Student: A glycine sits just past a short helical turn on this thioesterase from Thermoprotei, and with no side chain, it leaves its backbone open to a partner. How does our nanobody meet it?
The target sequence is: MAMPFEARYRVYWHHTDGAGIAHFSRILAIVEQAEEDFYASKGLLHVHGRLPRREVYASFLYPLRRGDEVLVRIWADEVRRRAVRYRFEILNLTAGRKAAEGHVVAVCVDSEGGELKAVECPQEFVEAWKEA
The starting nanobody is: QVQLQESGGGLVQPGGSLRLSCAASGSLTDFIFLGWYRQPPGKQREWVATILTSGSTYYADSVKGRFAISRDNAKNTVYLQMNDLKPEDTAVYYCNAFRGEDASWGQGTQVTVSS

In silico complex, binder last:
């Protein structure tokens, strides 16, 4: 069983709307920040801009408010030849509750004539996710 | 429903130490995370520390370096070692455990830091 990647963030004003609660699109941006930090931790940041997201599922269970400390956890659900499906959890440490959970499907691609084409994921990408 | 009971609070001078315990009525390995929270006089409850099932620990900035959270799965107990205590650490301390969609909270233990 692989160990989840964990990253801690604070909810800032720019994540929130007029009610001081993070908009769902900003919650998804926090998930992507954790994915980027995962790639940075593995020396794979160069692949981040080459991974269109095919699918995002999110269940929003508890609000994130300005000033909340949160922990994002991500881990591989399935690592395929051309894609990864990873799960995420957002823990609201300030409130002692799980705030969100879901999954993301990222597809390895190459640009060819202006069109994205699914390709085999680099071995180091696959190995990194299998460890998570 | 798991029951949580805190103990170990008391009166201590600034610079002193205390160790809080939180006994659970069930296995700690069933929880996604366990934590300590505190409510200072006249203020809202605030987060202090969290420990995950992985063993990773996280601390509020105000206590980092002075407090240590730990657990003993065999005893179903979570601890908070509090060192270099300051008057602003005065609060009722609560244990929290989260599993699935449910959070469990203890009744709290008073910590008073005063000369």
């Amino acid at each position: 069983m692989a160990m989840p990647f964990e990253a801690r963030y604070r909810v800032y004003w720019h994540h929130t709307d007029g009610a001081g609660i993070a908009h769902f699109s900003r919650i998804l941006a926090i998930v992507e920040q954790a994915e980027e930090d995962f790639y940075a931790s593995k020396g794979l940041l160069h692949v981040h801009g080459r991974l269109p997201r095919r699918e995002v599922y999110a269940s929003f269970l508890y609000p994130l408010r300005r000033g909340d400390e949160v922990l994002v956890r991500i881990w591989a659900d399935e690592v395929r030849r051309r894609a990864v499906r990873y799960r995420f959890e957002i823990l609201n440490l300030t409130a002692g509750r799980k705030a969100a959970e879901g999954h993301v499907v990222a597809v390895c691609v190459d640009s060819e004539g202006g069109e994205l084409k699914a390709v085999e994921c680099p071995q180091e990408f696959v190995e990194a996710w299998k460890e998570a | 429903q798991v029951q949580l009971q805190e103990s170990g609070g008391g009166l201590v001078q600034p610079g002193g130490s205390l160790r809080l315990s939180c006994a659970a009525s069930g296995s700690l390995t069933d929880f996604i995370f366990l934590g300590w929270y505190r409510q200072p006089p006249g203020k809202q409850r605030e987060w202090v520390a969290t420990i995950l099932t992985s063993g990773s620990t996280y601390y509020a900035d105000s206590v980092k370096g002075r407090f240590a959270i730990s657990r003993d799965n065999a005893k179903n107990t979570v601890y908070l070692q509090m060192n270099d205590l300051k008057p602003e650490d005065t609060a009722v301390y609560y244990c929290n455990a989260f599993r699935g969609e449910d959070a469990s909270w203890g009744q709290g233990t008073q910590v008073t830091v005063s000369s």

Tutor: All structures and outcomes here are computed, not measured, and numbering runs sequentially along each chain. That glycine is the target's G96. The binder's framework Y37 hydrogen-bonds to its backbone and to that of target L93. Binder F33 and F98 lie against the following stretch, which includes target R97 and K98, while CDR2 covers target E6, R8 and L71. This design is our initial reference, and each candidate makes its swaps in the reference of the moment.

Student: What does G100Y+A103Q do in CDR3?

Tutor: Predicted binding is about unchanged. G100 grazes target K98, and tyrosine there finds no steady partner. A103 only brushes the target, whereas glutamine hydrogen-bonds to the backbone of target A95 and G96 and rests on R97. Meanwhile, binder D61 loses its salt bridge to target R10, so gains and losses may cancel.

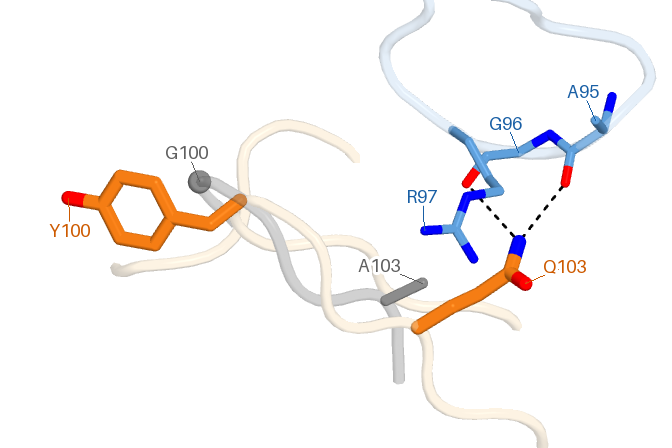
A103Q and G100Y near target A95, G96 and R97, with old side chains gray, new ones orange and target residues blue. In every panel, a dashed line is a polar contact in that particular model; only those that persist from model to model count as bonds in the text.

Student: And S54N+A103V?

Tutor: It is expected to neither help nor hurt. In CDR2, asparagine turns light touches on target M3 and E6 into packing and a hydrogen bond, respectively. Valine settles against target R97. Extra contacts alone do not guarantee an advantage.

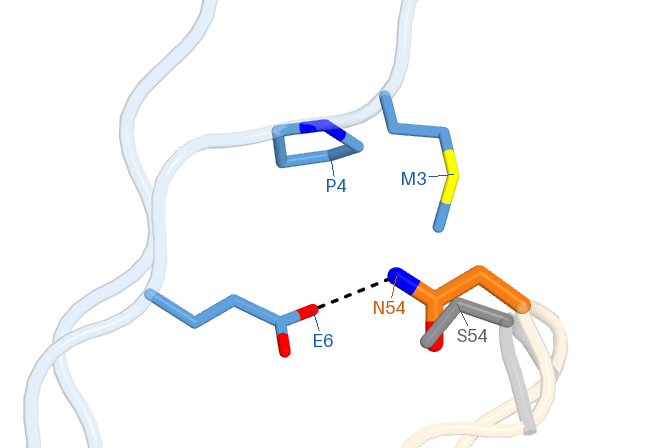
S54N beside target M3, P4 and E6.

Student: What about Y58F+F98T?

Tutor: This too is predicted to bind about as well as the reference. Without its hydroxyl, binder residue 58 loses the hydrogen bond to target E6. It also leaves R8 but stays on L71. Threonine at 98 gives up target K98, keeps R97 and hydrogen-bonds to the G96 backbone. Binder I32 and E101 pick up target K98 and L61, respectively, which may compensate.

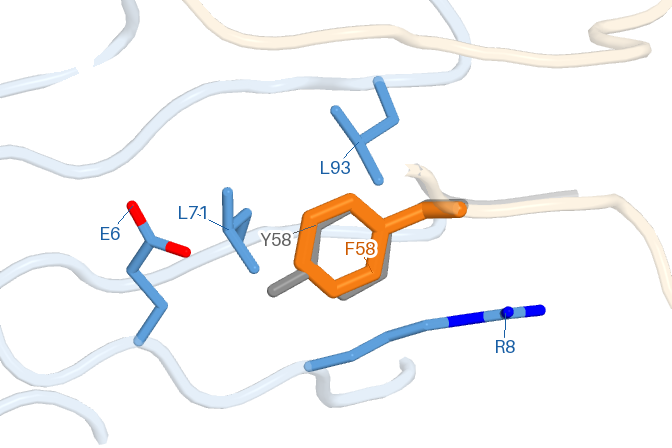
Y58F with target E6, R8, L71 and L93.

Student: How does L52Y+E101Y fare?

Tutor: It is predicted to bind far worse. In CDR2, L52 lies on target E6 and L71, while tyrosine lies on L71, R73 and L91. In CDR3, Y101 gains a backbone hydrogen bond to target R97. But binder S56 loses its bond to E6, and framework W47 comes off target E69 and T94. The added bulk may shift the nanobody's seating.

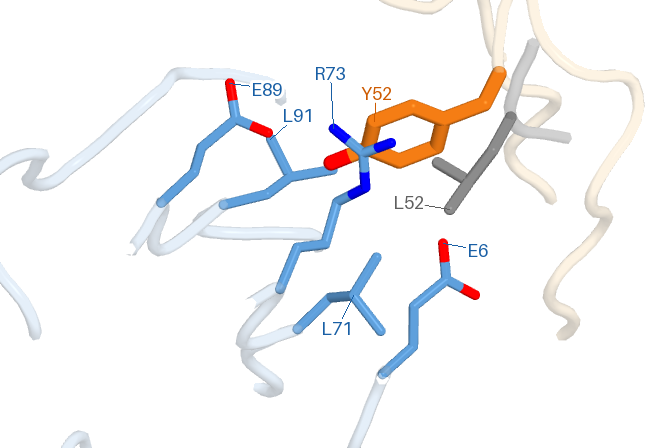
L52Y among target E6, L71, R73, E89 and L91.

Student: What happens with T50I+Y58M in CDR2?

Tutor: The pair is expected to hurt badly. Isoleucine sits on target L93 as threonine does, but methionine keeps only L71, dropping E6 and R8. Despite some new packing elsewhere, binder F33 slips off target G96 and R97, and binder Y37 loses its bond to the G96 backbone. A loosened hold around the glycine is a plausible cause.

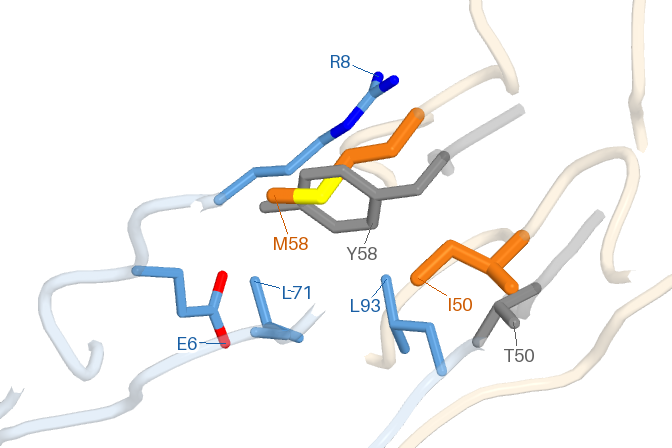
Y58M and T50I with target E6, R8, L71 and L93.

Student: And T57I+E101G?

Tutor: This candidate is predicted to bind better, and both swaps enter the reference. Binder residue 57, in CDR2, has no steady target contact either way. E101 barely reaches target R97, whereas glycine bonds to it through its own backbone. A more flexible loop may help, but Y101 makes that bond too, so the bond alone is no guarantee, and neither swap can take sole credit.

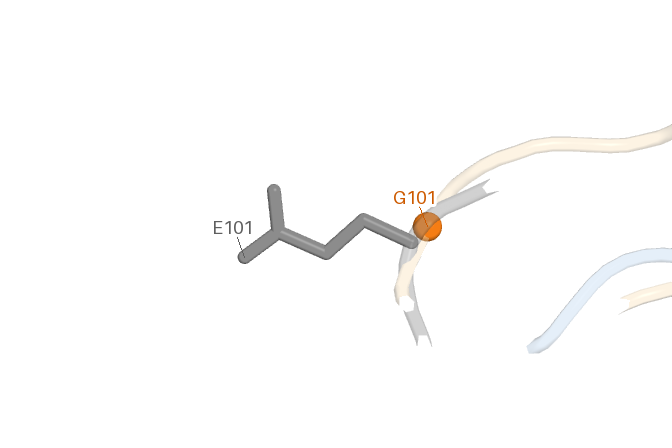
E101G, with no target residue near enough to be drawn.

Student: What comes of S56F+Y59D in CDR2?

Tutor: Predicted binding is much worse. Phenylalanine trades serine's hydrogen bond to target E6 for packing on M3. Aspartate preserves Y59's backbone bond to target R8, which needs no particular side chain. Binder K64 now sits near R8, positive against positive, and binder I32 leaves target L91. Both the lost bond and the repulsion could contribute.

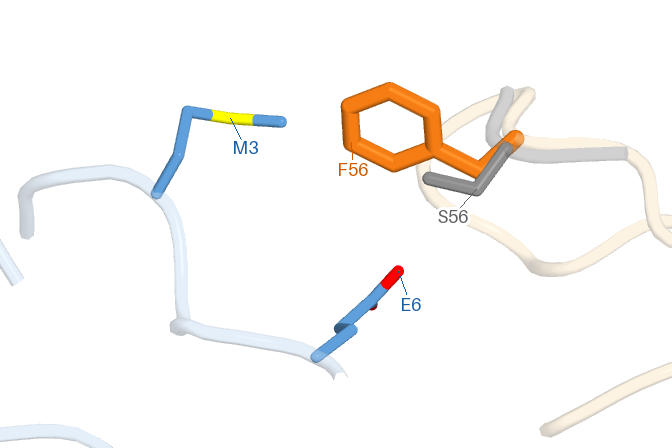
S56F next to target M3 and E6.

Student: How about F31I+I32E in CDR1?

Tutor: It is expected to help, and the reference now carries these swaps along with T57I+E101G. Binder residue 31 makes no steady contact before or after. Residue 32 exchanges packing on target L91 for a salt bridge with K98, though it also approaches the like-charged target E89. Binder L52 adds contact with target R73. The bridge may outweigh the repulsion, but F31I could matter as well.

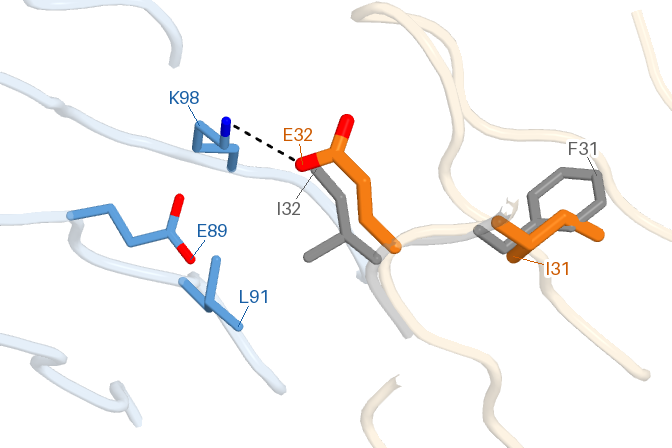
I32E and F31I with target E89, L91 and K98.

Student: What does F33Q+N96H give?

Tutor: It is predicted to bind worse. The F33 ring in CDR1 spans target L91, G96 and R97. Glutamine keeps the first two and hydrogen-bonds to the R97 backbone. In CDR3, histidine turns a faint touch on target G96 into packing and a bond to its backbone. Yet binder E32 loses its salt bridge and L52 leaves target L71, so the new bonds apparently fail to cover the losses.

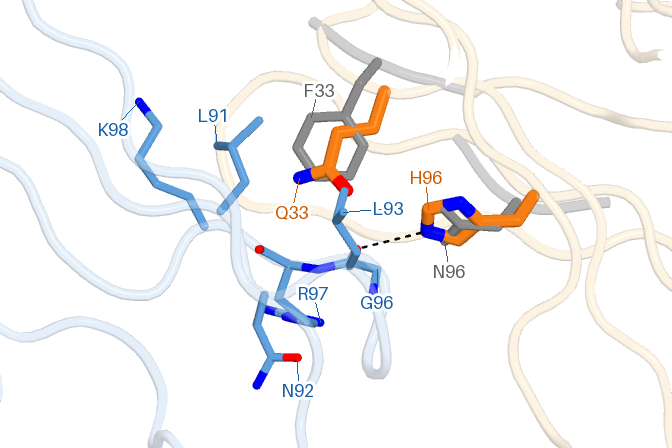
F33Q and N96H along target L91, L93, G96, R97 and K98.

Student: And S54G+N96E?

Tutor: No real change in binding is predicted. Glycine removes S54's marginal contacts with target E6 and R73. Glutamate rests against target G96, and binder Y37 gains contact with target A95. Binder position 54 seems to matter little.

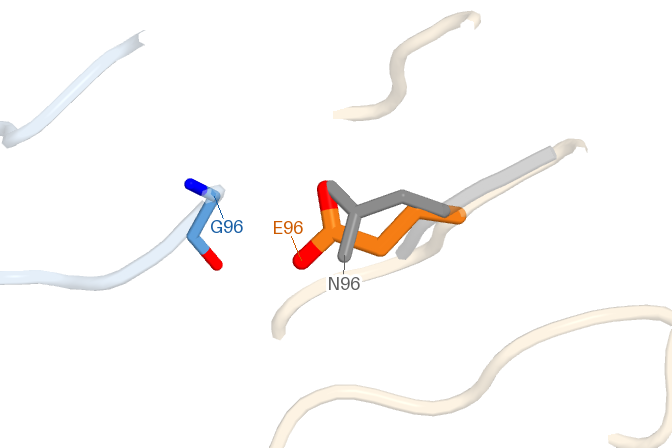
N96E beside target G96.

Student: What about F33Y+A103H?

Tutor: It is expected to hurt severely, and no reliable bound arrangement emerges. In the reference, F33 lies on target L91, G96 and R97, and A103 on R97, but the new contacts cannot be described. Perhaps the added hydroxyl has no room, though the histidine could also be responsible.

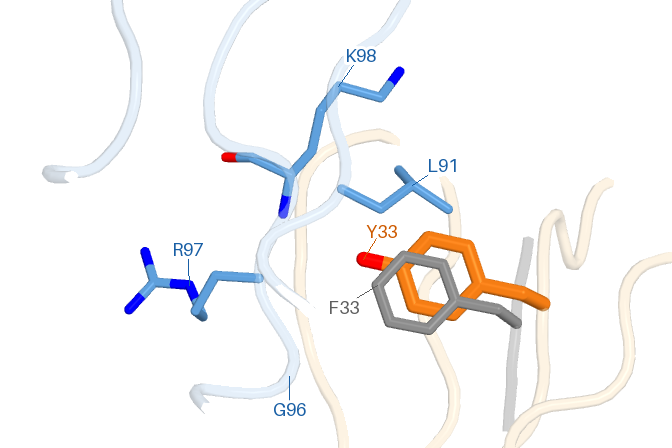
F33Y with target L91, G96, R97 and K98.

Student: How does F98Y+D102E compare in CDR3?

Tutor: It is predicted to bind much like the reference. Tyrosine lies along target R97 and K98 just as phenylalanine does, and such rings suit the long carbon stems of those side chains. Binder residue 102 has no steady partner with either acid.

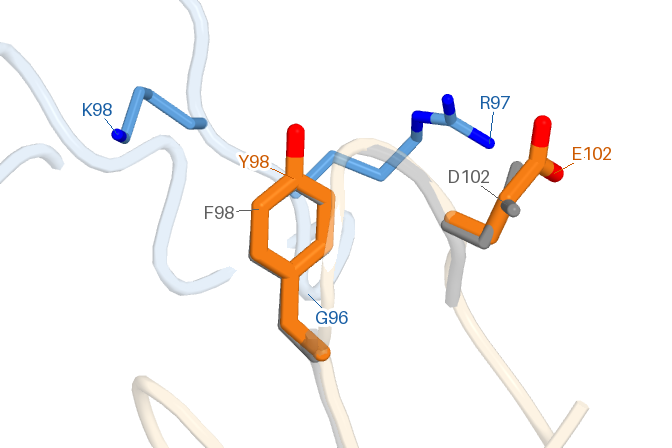
F98Y and D102E near target G96, R97 and K98.

Student: And S56R+N96Q?

Tutor: Expected binding stays level. Arginine replaces serine's hydrogen bond to target E6 with a salt bridge. Glutamine, unlike the barely engaged asparagine, packs against target G96 and bonds to its backbone. However, binder L52 comes away from target L71 and R73, which may offset those gains.

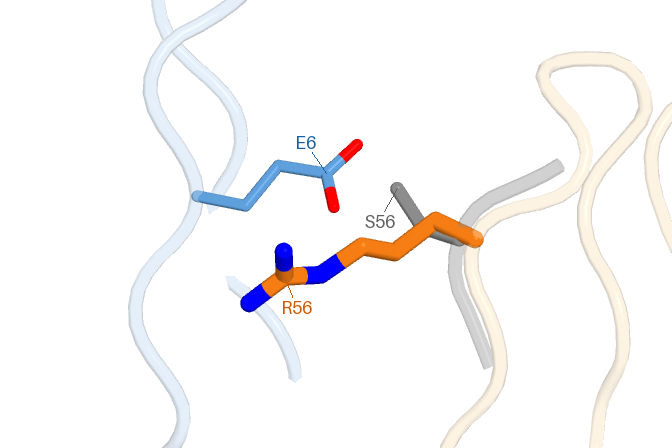
S56R with target E6.

Student: What happens with E32D+F33W?

Tutor: This one is predicted to bind far worse. Aspartate, one carbon shorter, loses the salt bridge to target K98 and has no steady contact. Tryptophan keeps phenylalanine's partners and adds K98, but binder G101 loses its backbone bond to target R97. The acid may be too short, the ring too large, or both.

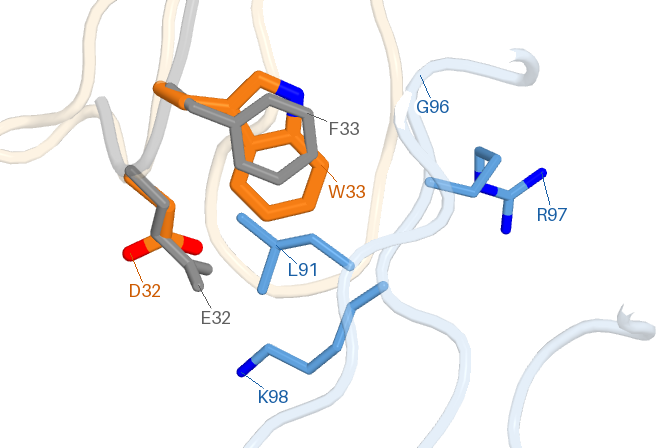
F33W and E32D by target L91, G96, R97 and K98.

Student: How about T50L+F98E?

Tutor: It is expected to hurt a great deal. Leucine stays on target L93, and binder W47 gains a hydrogen bond to target E69. Glutamate might seem to suit target R97 and K98, but it merely grazes them where phenylalanine packs. That loss may count, although T98 also sheds some packing without a predicted penalty, so leucine remains a suspect.

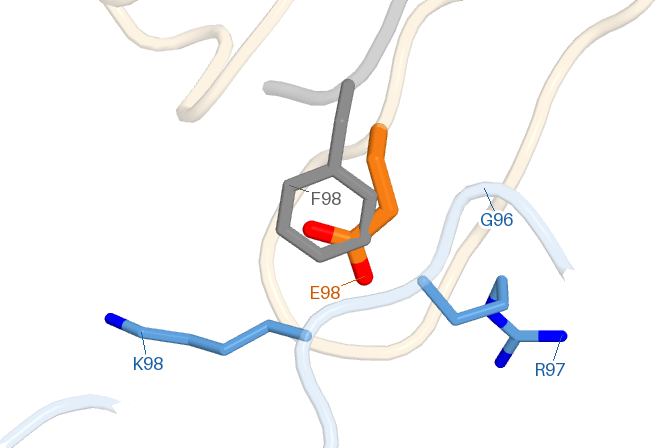
F98E near target G96, R97 and K98.

Student: And T50V+N96S?

Tutor: Predicted binding is again far worse. Valine keeps the contact with target L93, and serine loses only a faint touch on target G96. Binder W47 bonds to target E69, while F33 leaves R97. These small shifts hardly explain the drop. Valine is close to threonine in shape, so the missing hydroxyl may matter, which would fit I50 and L50 too.

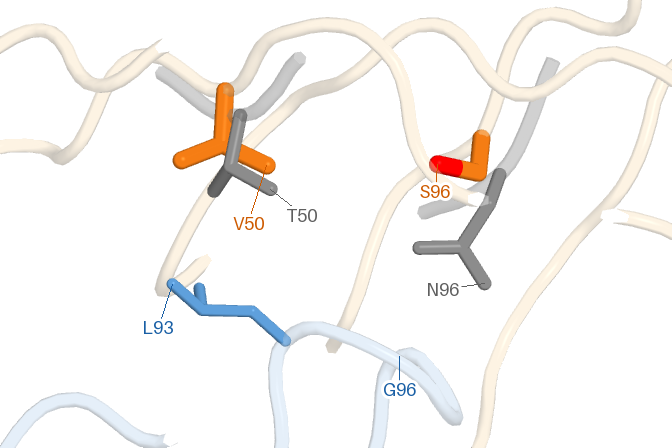
T50V and N96S with target L93 and G96.

Student: What does Y58K+A103V do?

Tutor: It is predicted to bind worse. Lysine converts tyrosine's hydrogen bond with target E6 into a salt bridge and still touches L71. Valine rests on target R97 like alanine. Since A103V also appears in a neutral candidate, lysine is the likelier cause, perhaps because a flexible chain covers this surface less well than a ring.

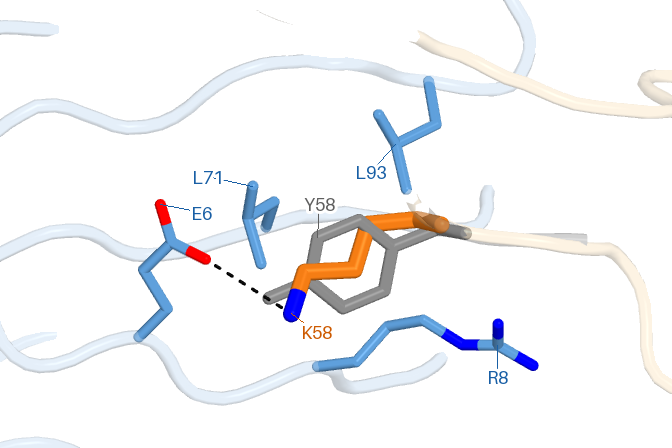
Y58K with target E6, R8, L71 and L93.

Student: Which design comes out best overall?

Tutor: The one carrying F31I+I32E+T57I+E101G. It is predicted to bind far better than the start, and its modelled interface is confident.
Its sequence is: QVQLQESGGGLVQPGGSLRLSCAASGSLTDIEFLGWYRQPPGKQREWVATILTSGSIYYADSVKGRFAISRDNAKNTVYLQMNDLKPEDTAVYYCNAFRGGDASWGQGTQVTVSS

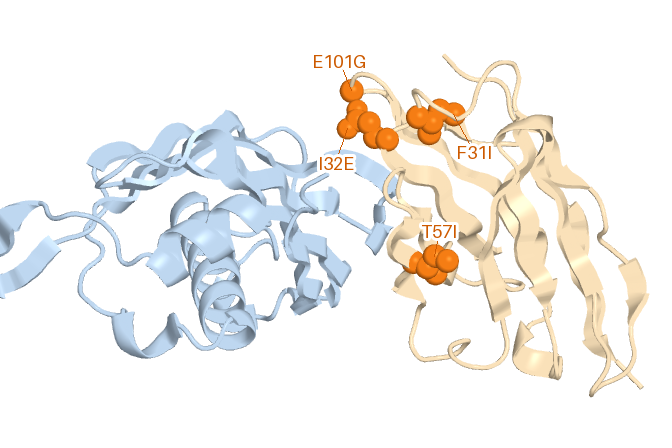
The final complex, with the target pale blue, the binder pale orange and the side chains that differ from the start as orange spheres.

Student: So what does this target want from a binder?

Tutor: The predictions favor a close fit around target L93 to K98. Binder Y37 bonds to the backbone there, W47 and T50 pack on L93, and F33 spans target L91, G96 and R97. Keep phenylalanine at binder 33 and threonine at 50, since every candidate replacing either is predicted to bind worse, though always alongside a second swap. Glutamate at binder 32 reaches target K98, and glycine at 101 offers its backbone to R97. At binder 98, either phenylalanine or tyrosine suits that basic pair.

In CDR2, the predictions favor leucine at 52 over the patch around target L71, a hydrogen-bond donor at 56 for target E6, and an aromatic ring at 58. Binder positions 54, 96 and 103 accept several side chains without a predicted gain. Avoid extra bulk at binder 33 or 52, a shorter acid at 32, and charges that come at the cost of ring packing at 58 or 98.